# Side-chain replacements in a nanobody against an MD-2-related lipid-recognition protein

The target is an MD-2-related lipid-recognition domain-containing protein from Obtectomera.

Target sequence: MWARAILFIAFSVTVANSEYVRKKICKDVDSSLCVVHSVIVDPCRQGPSFCLIRPDKSYGMTINMTPKFSASKLKLAVYGDVAQDDSYSVMFRPPKDACDYLFCPMQAEERKLFDMNFSVDKRANGKFPLKVKLWNEEDESQACCFTFTVKAK

Starting nanobody, numbered sequentially along the chain: EVQLVESGGRLVRTGGSLRLSCAASGLTLDNGLMSWFRQAPGKEREVVADINLNEDSTWHADFVKGRFTISRDNAKNTVYLQMNSLKPEDTAVYYCARETYENGRIGYHWGQGTQVTVSS

Here is the predicted structure of the unmutated complex.
């Protein structure tokens, strides 16, 4: 009696609802110091101009950028302008060492792809910009900084 | 299912102009990142220009800045590279590319390439 081959059902990999977000360079950063080519948020249920997110849920972010500065030590933070007054006073990710998940030293002029996770907490309500800032710990004027809009419910 | 077909590459003289076209199928040009790359013989493939379709924003490498312009025509589902003031060092195979995001990783879907040759 010959054994029959096991039928393998191939599942199509369904792409999660990831979206290229509309980003803006931060107002108070020298835009010549970093080019942010694209930002993907996963998942992102996209409205006309925002990602719909839920507090206390983890979201992925993938960033394609070219820094115009080198750094041996990097800080990364995520702020929210929940009041929409340009204060960005709500820290969803306080400044922390980024070299554990970014390759350090970071070399100027080299295209970088990196991933991070972010979440917001219950202080997030309504539609507001999130700011993502990556900067040289030894010279805070050297930064990659962008904003994109979320709606927290 | 996604296909990118480049066209318009040919021999031109130094100082000449050329427009490359990238006809897309299996996608629409309303979101994502589209790019032009080039590869000269014996060299690594290098990015020339990007267009972020979500923002309608563009980027050009310094070695082509002021000479090359990336653009799109959504009605024709086509991305262009206008190349002016061509130099012999612009001789390369030019590739259209679509940035992809699968299983948490960025990659590229490539066209077949079109040869551009700039003679002195």
């Amino acid at each position: 009696m010959w054994a029959r081959a096991i039928l393998f059902i191939a599942f199509s990999v369904t792409v999660a609802n990831s979206e290229y977000v509309r980003k803006k360079i931060c107002k108070d950063v020298d835009s010549s110091l970093c080019v942010v080519h694209s930002v993907i948020v996963d998942p992102c249920r996209q409205g006309p101009s925002f990602c719909l997110i839920r507090p206390d849920k983890s979201y992925g972010m993938t960033i394609n950028m070219t820094p115009k500065f080198s750094a041996s030590k990097l800080k990364l933070a995520v702020y929210g302008d929940v009041a929409q007054d340009d204060s960005y006073s709500v820290m969803f990710r306080p400044p922390k060492d980024a070299c554990d998940y970014l390759f350090c030293p970071m070399q100027a002029e080299e295209r970088k792809l990196f991933d991070m996770n972010f979440s917001v907490d219950k202080r997030a309500n309504g539609k507001f910009p999130l700011k993502v800032k990556l900067w040289n710990e030894e010279d805070e004027s050297q930064a990659c900084c962008f904003t994109f809009t979320v709606k927290a419910k | 299912e996604v296909q990118l077909v480049e066209s318009g590459g040919r021999l031109v003289r130094t100082g000449g102009s050329l427009r490359l076209s990238c006809a897309a199928s299996g996608l629409t040009l309303d979101n994502g990142l589209m790019s032009w790359f080039r590869q000269a013989p014996g060299k690594e493939r290098e990015v020339v220009a990007d267009i972020n379709l979500n923002e309608d924003s563009t980027w050009h490498a310094d070695f082509v800045k002021g000479r090359f312009t990336i653009s799109r025509d959504n009605a024709k589902n086509t991305v262009y590279l206008q190349m002016n003031s061509l130099k012999p060092e612009d001789t390369a195979v030019y590739y259209c590319a679509r940035e992809t995001y699968e299983n948490g990783r960025i990659g590229y879907h490539w066209g077949q390439g079109t040869q551009v040759t700039v003679s002195s």

All structures and effects described here come from computation, not from experimental measurement.

(1) The replacement Tyr101Phe, in the binder's CDR3, leaves predicted binding essentially unchanged. Tyr101 lies against target Ser18, Ile40, Asp42 and Thr62, and its hydroxyl forms a hydrogen bond with Asp42. Phenylalanine gives up that bond but keeps the same neighbours, suggesting that the ring matters more than the hydroxyl in this sequence. The starting design remains the parent sequence, the best so far and the basis for the next variant.

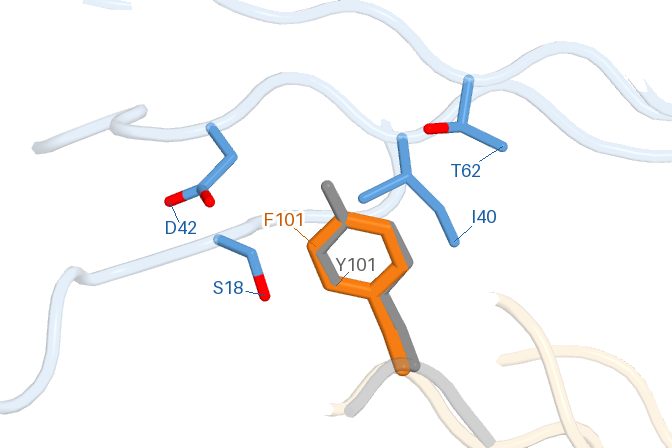
Tyr101Phe, with the old side chain in gray, the new one in orange, and target Ser18, Ile40, Asp42 and Thr62 in blue. Each close-up shows one of several predicted models, with close polar atoms joined by dashes; only those that persist from model to model count as bonds in the text.

(2) Leu33His, in CDR1, is predicted to destabilize the complex greatly. Leucine rests against target His37 and Ser38, whereas the histidine variant cannot be placed reliably on the target. A rigid, polar ring may fit poorly where an aliphatic side chain sat. Leu33 is retained.

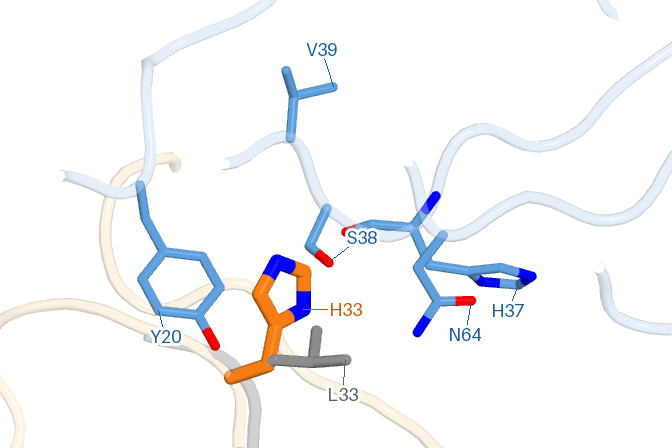
Leu33His, superimposed on the parent's pose, with target Tyr20, His37, Ser38, Val39 and Asn64.

(3) With Gly104Lys, in CDR3, predicted binding is improved. Glycine only grazes target Thr62 and Asp115, but lysine reaches target Asp42 and forms a salt bridge. Pairing a long, positively charged side chain with this carboxylate probably accounts for the gain. Lys104 enters the parent sequence.

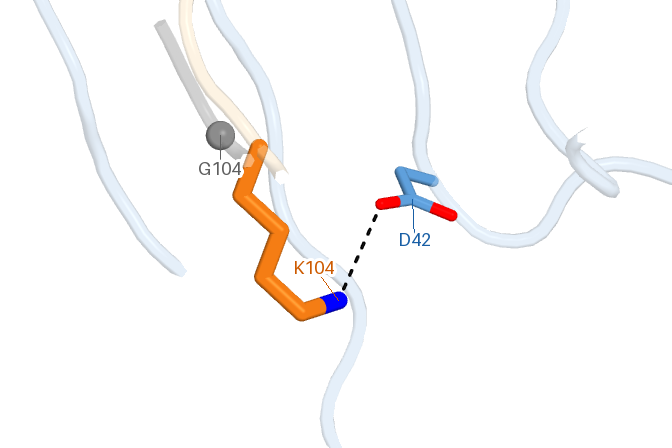
Gly104Lys with target Asp42.

(4) Gly32Pro, in CDR1, sharply reduces predicted binding. Proline sits against target Tyr20, which glycine hardly reaches, but binder Asn54 loses both its packing on Tyr20 and the hydrogen bond from its backbone to target Arg22. The local gain appears to be outweighed by this disturbance of CDR2, and the variant is set aside.

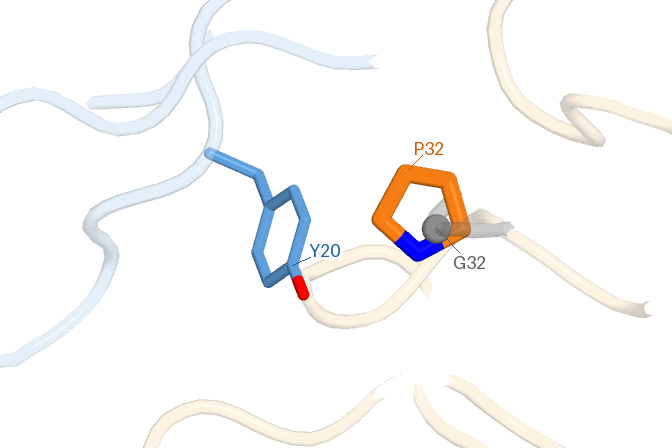
Gly32Pro beside target Tyr20, with the parent binder superimposed on the new pose.

(5) Leu29Phe, also in CDR1, has no appreciable effect on predicted binding. Neither side chain makes a lasting contact with the target, so the larger hydrophobic surface presumably goes unused. The parent sequence keeps Leu29.

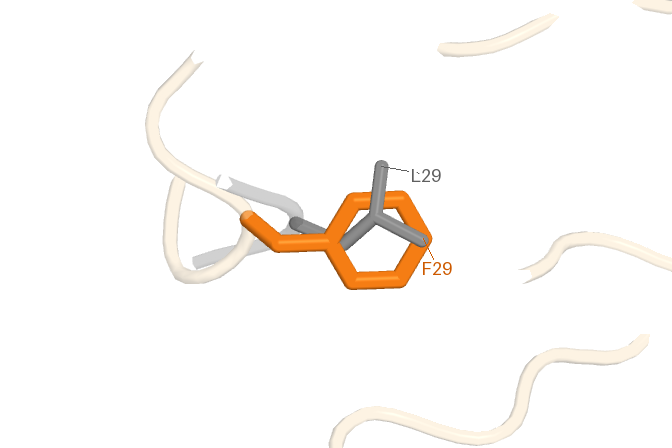
Leu29Phe, with no target residue near enough to be drawn.

(6) The CDR2 replacement Asn52Gln is predicted to destabilize the complex. Asparagine forms a hydrogen bond with the backbone of target His37. Glutamine, one methylene longer, bonds instead to target Lys23 and the backbone of Val21, and binder Glu55 ceases to pack against Lys23. Although new contacts appear elsewhere, the shorter amide seems better matched to the site, and Asn52 stays.

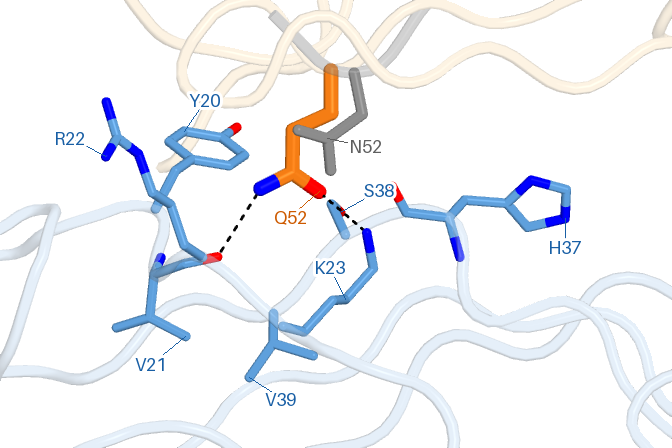
Asn52Gln with target Tyr20 to Lys23 and His37 to Val39.

(7) Predicted binding is greatly reduced by Gly32Asp in CDR1. Like glycine, aspartate makes only marginal contact with target Tyr20. Binder Asn54 again loses its backbone hydrogen bond to target Arg22, although it gains a different bond to that residue. This loss, shared with variant 4, suggests that position 32 influences how Asn54 is seated. The replacement is not kept.

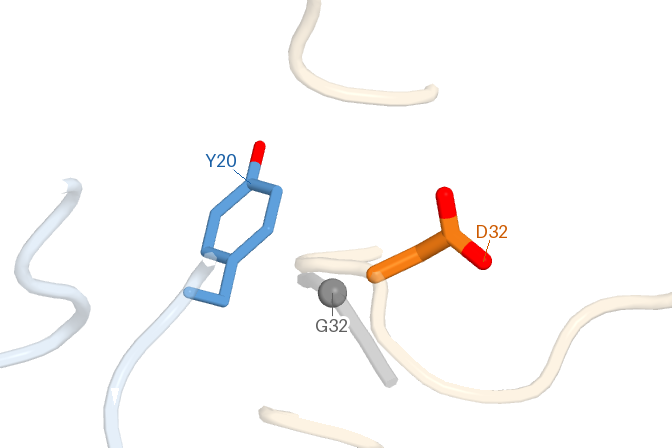
Gly32Asp with target Tyr20.

(8) Tyr101Leu, in CDR3, is predicted to destabilize the complex severely. Tyrosine covers target Ser18, Ile40 and Asp42 and bonds to the last, whereas leucine merely brushes Ser18, Ile40 and Thr62. Binder Lys104 also loses its salt bridge to Asp42, and binder Ile106 its contact with Ile40. The broad aromatic ring probably supports its loop neighbours as well as covering the target. Tyr101 is retained.

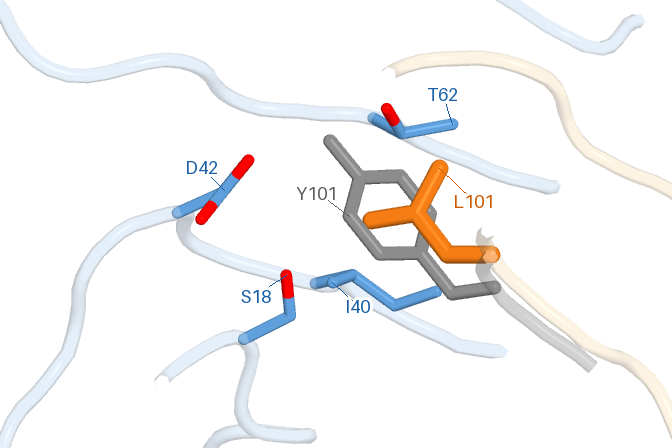
Tyr101Leu with target Ser18, Ile40, Asp42 and Thr62.

(9) After the CDR1 replacement Asp30Ser, predicted binding is about the same. Neither residue engages the target consistently, so the negative charge appears to matter little here. The parent sequence is unaltered.

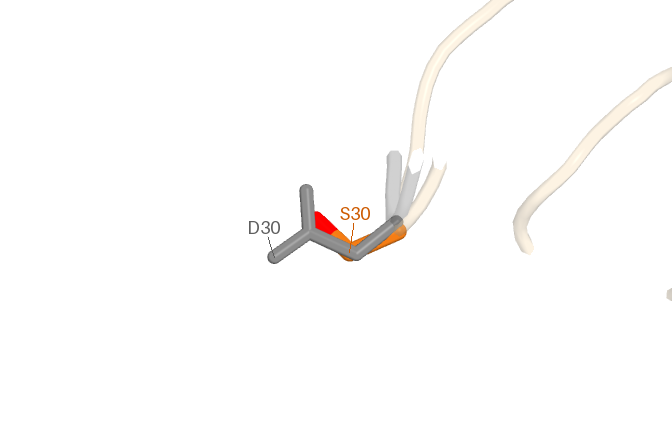
Asp30Ser, with no target residue close enough to appear.

(10) Leu33Asn in CDR1, combined with Thr100Phe and Tyr101Leu in CDR3, greatly reduces predicted binding. In the parent, Leu33 and Tyr101 both pack against the target, while Thr100 just reaches target Tyr20. The variant has no dependable bound arrangement from which to read new contacts. Tyr101Leu was damaging alone and may be sufficient explanation, but the effects of the other two cannot be separated. None is carried forward.

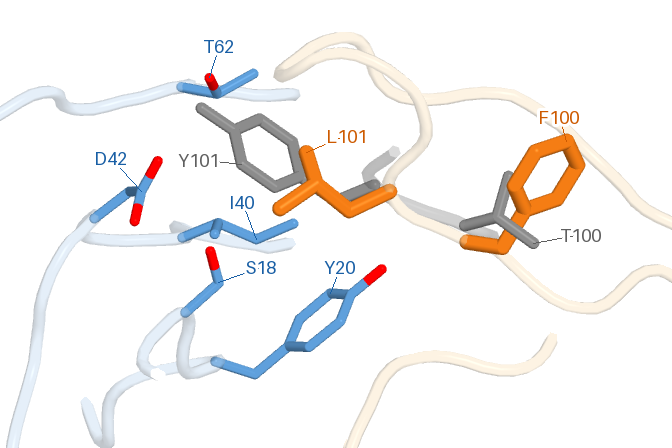
Thr100Phe and Tyr101Leu with target Ser18, Tyr20, Ile40, Asp42 and Thr62.

(11) A large destabilization is predicted for Leu33Tyr in CDR1. Leucine fits against target His37 and Ser38, but with tyrosine, as with histidine, no convincing model of the complex emerges. Together the two results suggest that this site accommodates polar aromatic rings poorly. Leucine stays in the parent sequence.

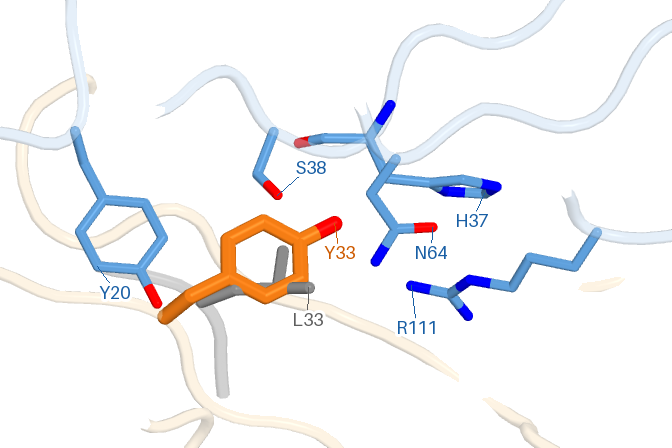
Leu33Tyr with target Tyr20, His37, Ser38, Asn64 and Arg111.

(12) Asn54Ser, in CDR2, leaves predicted binding much as it was. Serine loses the packing on target Tyr20 and the hydrogen bond to that residue's backbone, but its own backbone still bonds to target Arg22. Binder Val47, in the framework, gains contact with target Arg111. The asparagine side chain thus seems dispensable, but serine offers no advantage and is not adopted.

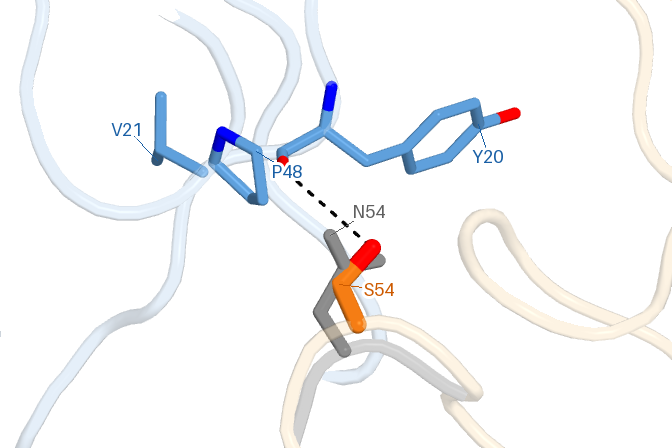
Asn54Ser with target Tyr20, Val21 and Pro48.

(13) Asn54Phe, at the same position, is predicted to stabilize the complex. The hydrogen bonds to target Tyr20 and Arg22 give way to packing across Tyr20, Val21, Arg22 and Pro48. These loop residues offer considerable nonpolar surface, which a phenyl ring probably covers better than a small amide does. Elsewhere, binder Asp62 gains a salt bridge to target Lys68, and binder Val47 and Tyr101 meet target Arg111 and Thr62, respectively. Among the losses, binder Leu33 draws away from target His37 and Ser38. Phe54 joins Lys104 in the parent sequence.

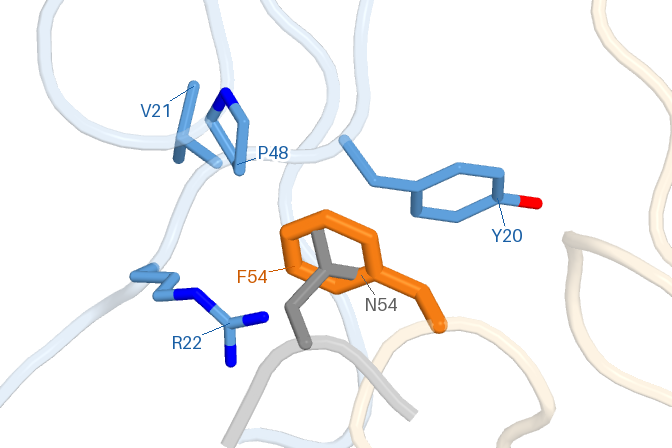
Asn54Phe with target Tyr20, Val21, Arg22 and Pro48.

(14) When Gly32Ser and Leu33Asn in CDR1 accompany Tyr101Arg in CDR3, predicted binding is greatly reduced. Ser32 loses glycine's faint contact with target Tyr20, while Asn33 lies closer against that ring than leucine did. Arg101 only skims target Ser18 and Ile40 and, despite its positive charge, does not take over tyrosine's bond to Asp42. Loss of the aromatic ring is a plausible cause, although this variant does not isolate it. All three replacements are discarded.

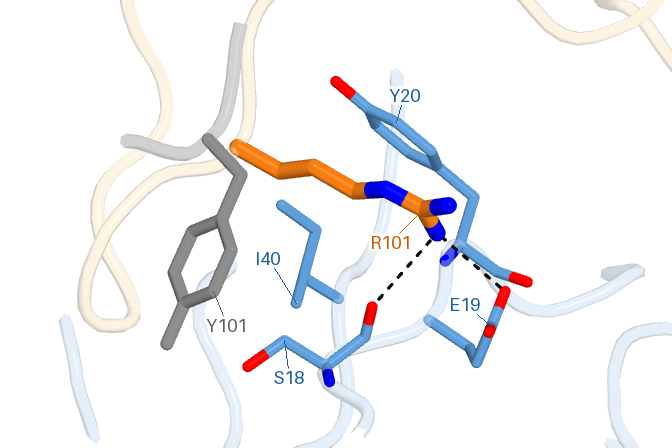
Tyr101Arg with target Ser18, Glu19, Tyr20 and Ile40, the parent binder being superimposed on the new pose.

(15) Gly32Pro, now made in the parent sequence containing Phe54, leaves predicted binding about unchanged. Proline again makes fuller contact with target Tyr20 than glycine does. Binder Leu33 returns to target His37 and Ser38, and the backbone of binder Asp30 bonds to target Ser18. Against this, binder Asp62 loses its salt bridge, and Tyr101 part of its packing. The contrast with variant 4 suggests that proline is tolerated once position 54 relies on ring packing instead of precisely aligned hydrogen bonds. With no net gain, the parent sequence stands.

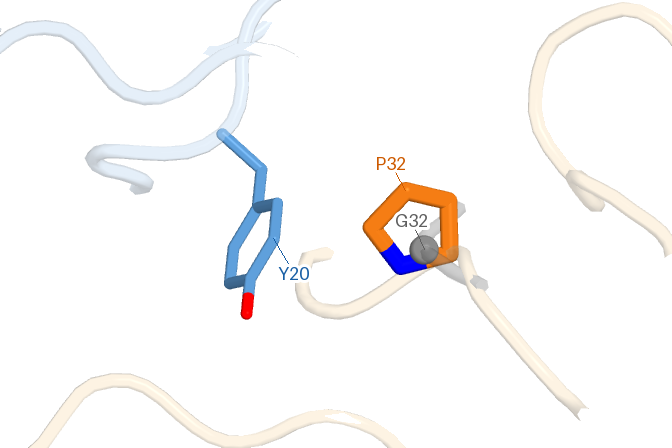
Gly32Pro and target Tyr20, with the parent binder overlaid on the new pose.

(16) Tyr101Phe, repeated in the current parent sequence, reduces predicted binding. The ring still lies on target Ser18, Ile40 and Asp42, but loses the hydrogen bond to Asp42 and the contact with Thr62. Binder Tyr108 also loses a hydrogen bond to target Arg111, and gains at binder Glu55 and Glu99 evidently do not compensate. Since the same replacement was neutral in variant 1, the hydroxyl seems to matter more with Lys104 and Phe54 present. Tyr101 is kept.

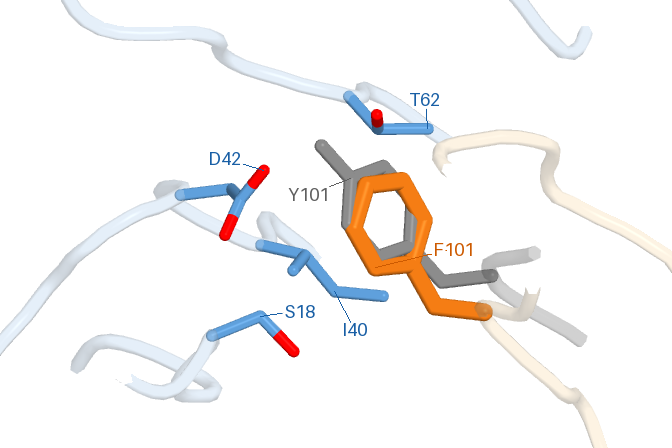
Tyr101Phe with target Ser18, Ile40, Asp42 and Thr62.

(17) The combination of Gly32Pro in CDR1, Glu55Asp in CDR2 and Ile106Val in CDR3 is predicted to stabilize the complex. Pro32 adds packing on target Tyr20, and Asp55 preserves the salt bridge to target Lys23 with a shorter side chain. Val106 still touches target Leu113, but lacks isoleucine's contacts with Thr62 and Phe114 and its backbone bond to Asp115. Binder Asn31 gains a hydrogen bond to target Ser18 and Leu33 regains its packing, while binder Asp50, Asp62 and Tyr101 give up contacts. This mixed balance does not clearly explain the improvement, and no single replacement can be credited, Gly32Pro alone having been neutral in this parent. All three are carried forward.

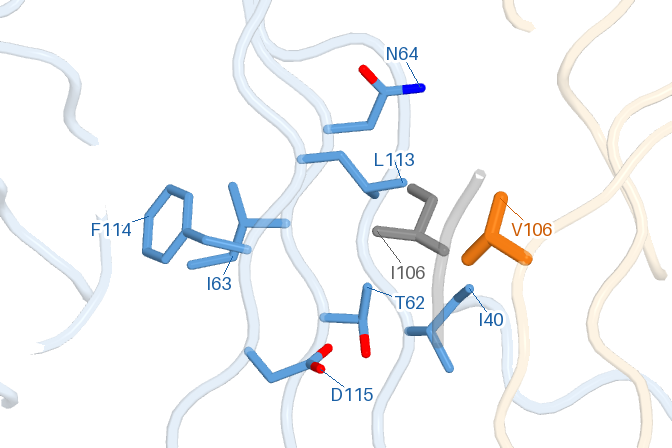
Ile106Val with target Ile40, Thr62 to Asn64 and Leu113 to Asp115.

Variant 17 is the best design overall. It carries Gly32Pro, Asn54Phe, Glu55Asp, Gly104Lys and Ile106Val, its interface is modelled with confidence, and its predicted binding is greatly improved over that of the starting nanobody.

Final sequence: EVQLVESGGRLVRTGGSLRLSCAASGLTLDNPLMSWFRQAPGKEREVVADINLFDDSTWHADFVKGRFTISRDNAKNTVYLQMNSLKPEDTAVYYCARETYENKRVGYHWGQGTQVTVSS

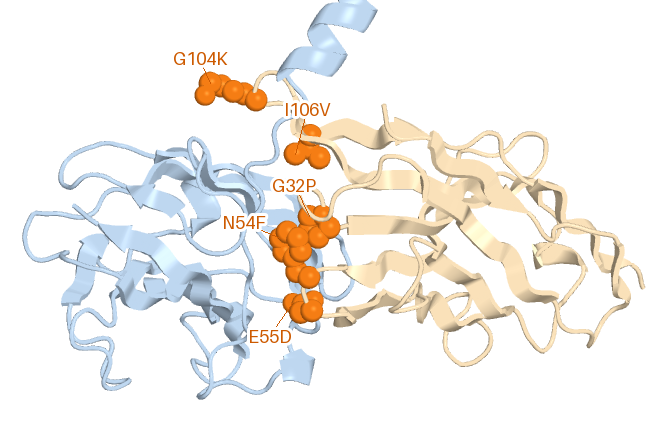
The whole final complex, with the target in pale blue, the binder in pale orange and the side chains that differ from the start as orange spheres.

Against this target, the predictions favor aromatic side chains at two binder positions: phenylalanine at 54, covering target Tyr20, Val21, Arg22 and Pro48, and tyrosine at 101, lying on target Ile40 and bonding to Asp42. They also favor lysine at 104 to pair with Asp42, leucine at 33 beside target His37 and Ser38, and the short amide of Asn52 at the His37 backbone. An acidic residue at 55 pairs with target Lys23, and a branched aliphatic residue at 106 meets target Leu113. The final model also pairs binder Asp50 with target Arg111, lays Trp59 over target Val35 and His37, and bonds Glu99 to target Tyr20, Ser38 and Asn64, although these three binder positions were never varied.

The predictions disfavor histidine or tyrosine at binder position 33, a longer amide at 52, and loss of the ring at 101, where even removing the hydroxyl is costly once Phe54 and Lys104 are present. The replacements tried at 29 and 30 make little difference. Position 32 depends on its context: proline and aspartate are best avoided alongside Asn54, whereas proline is tolerated alongside Phe54 and belongs to the most favored combination.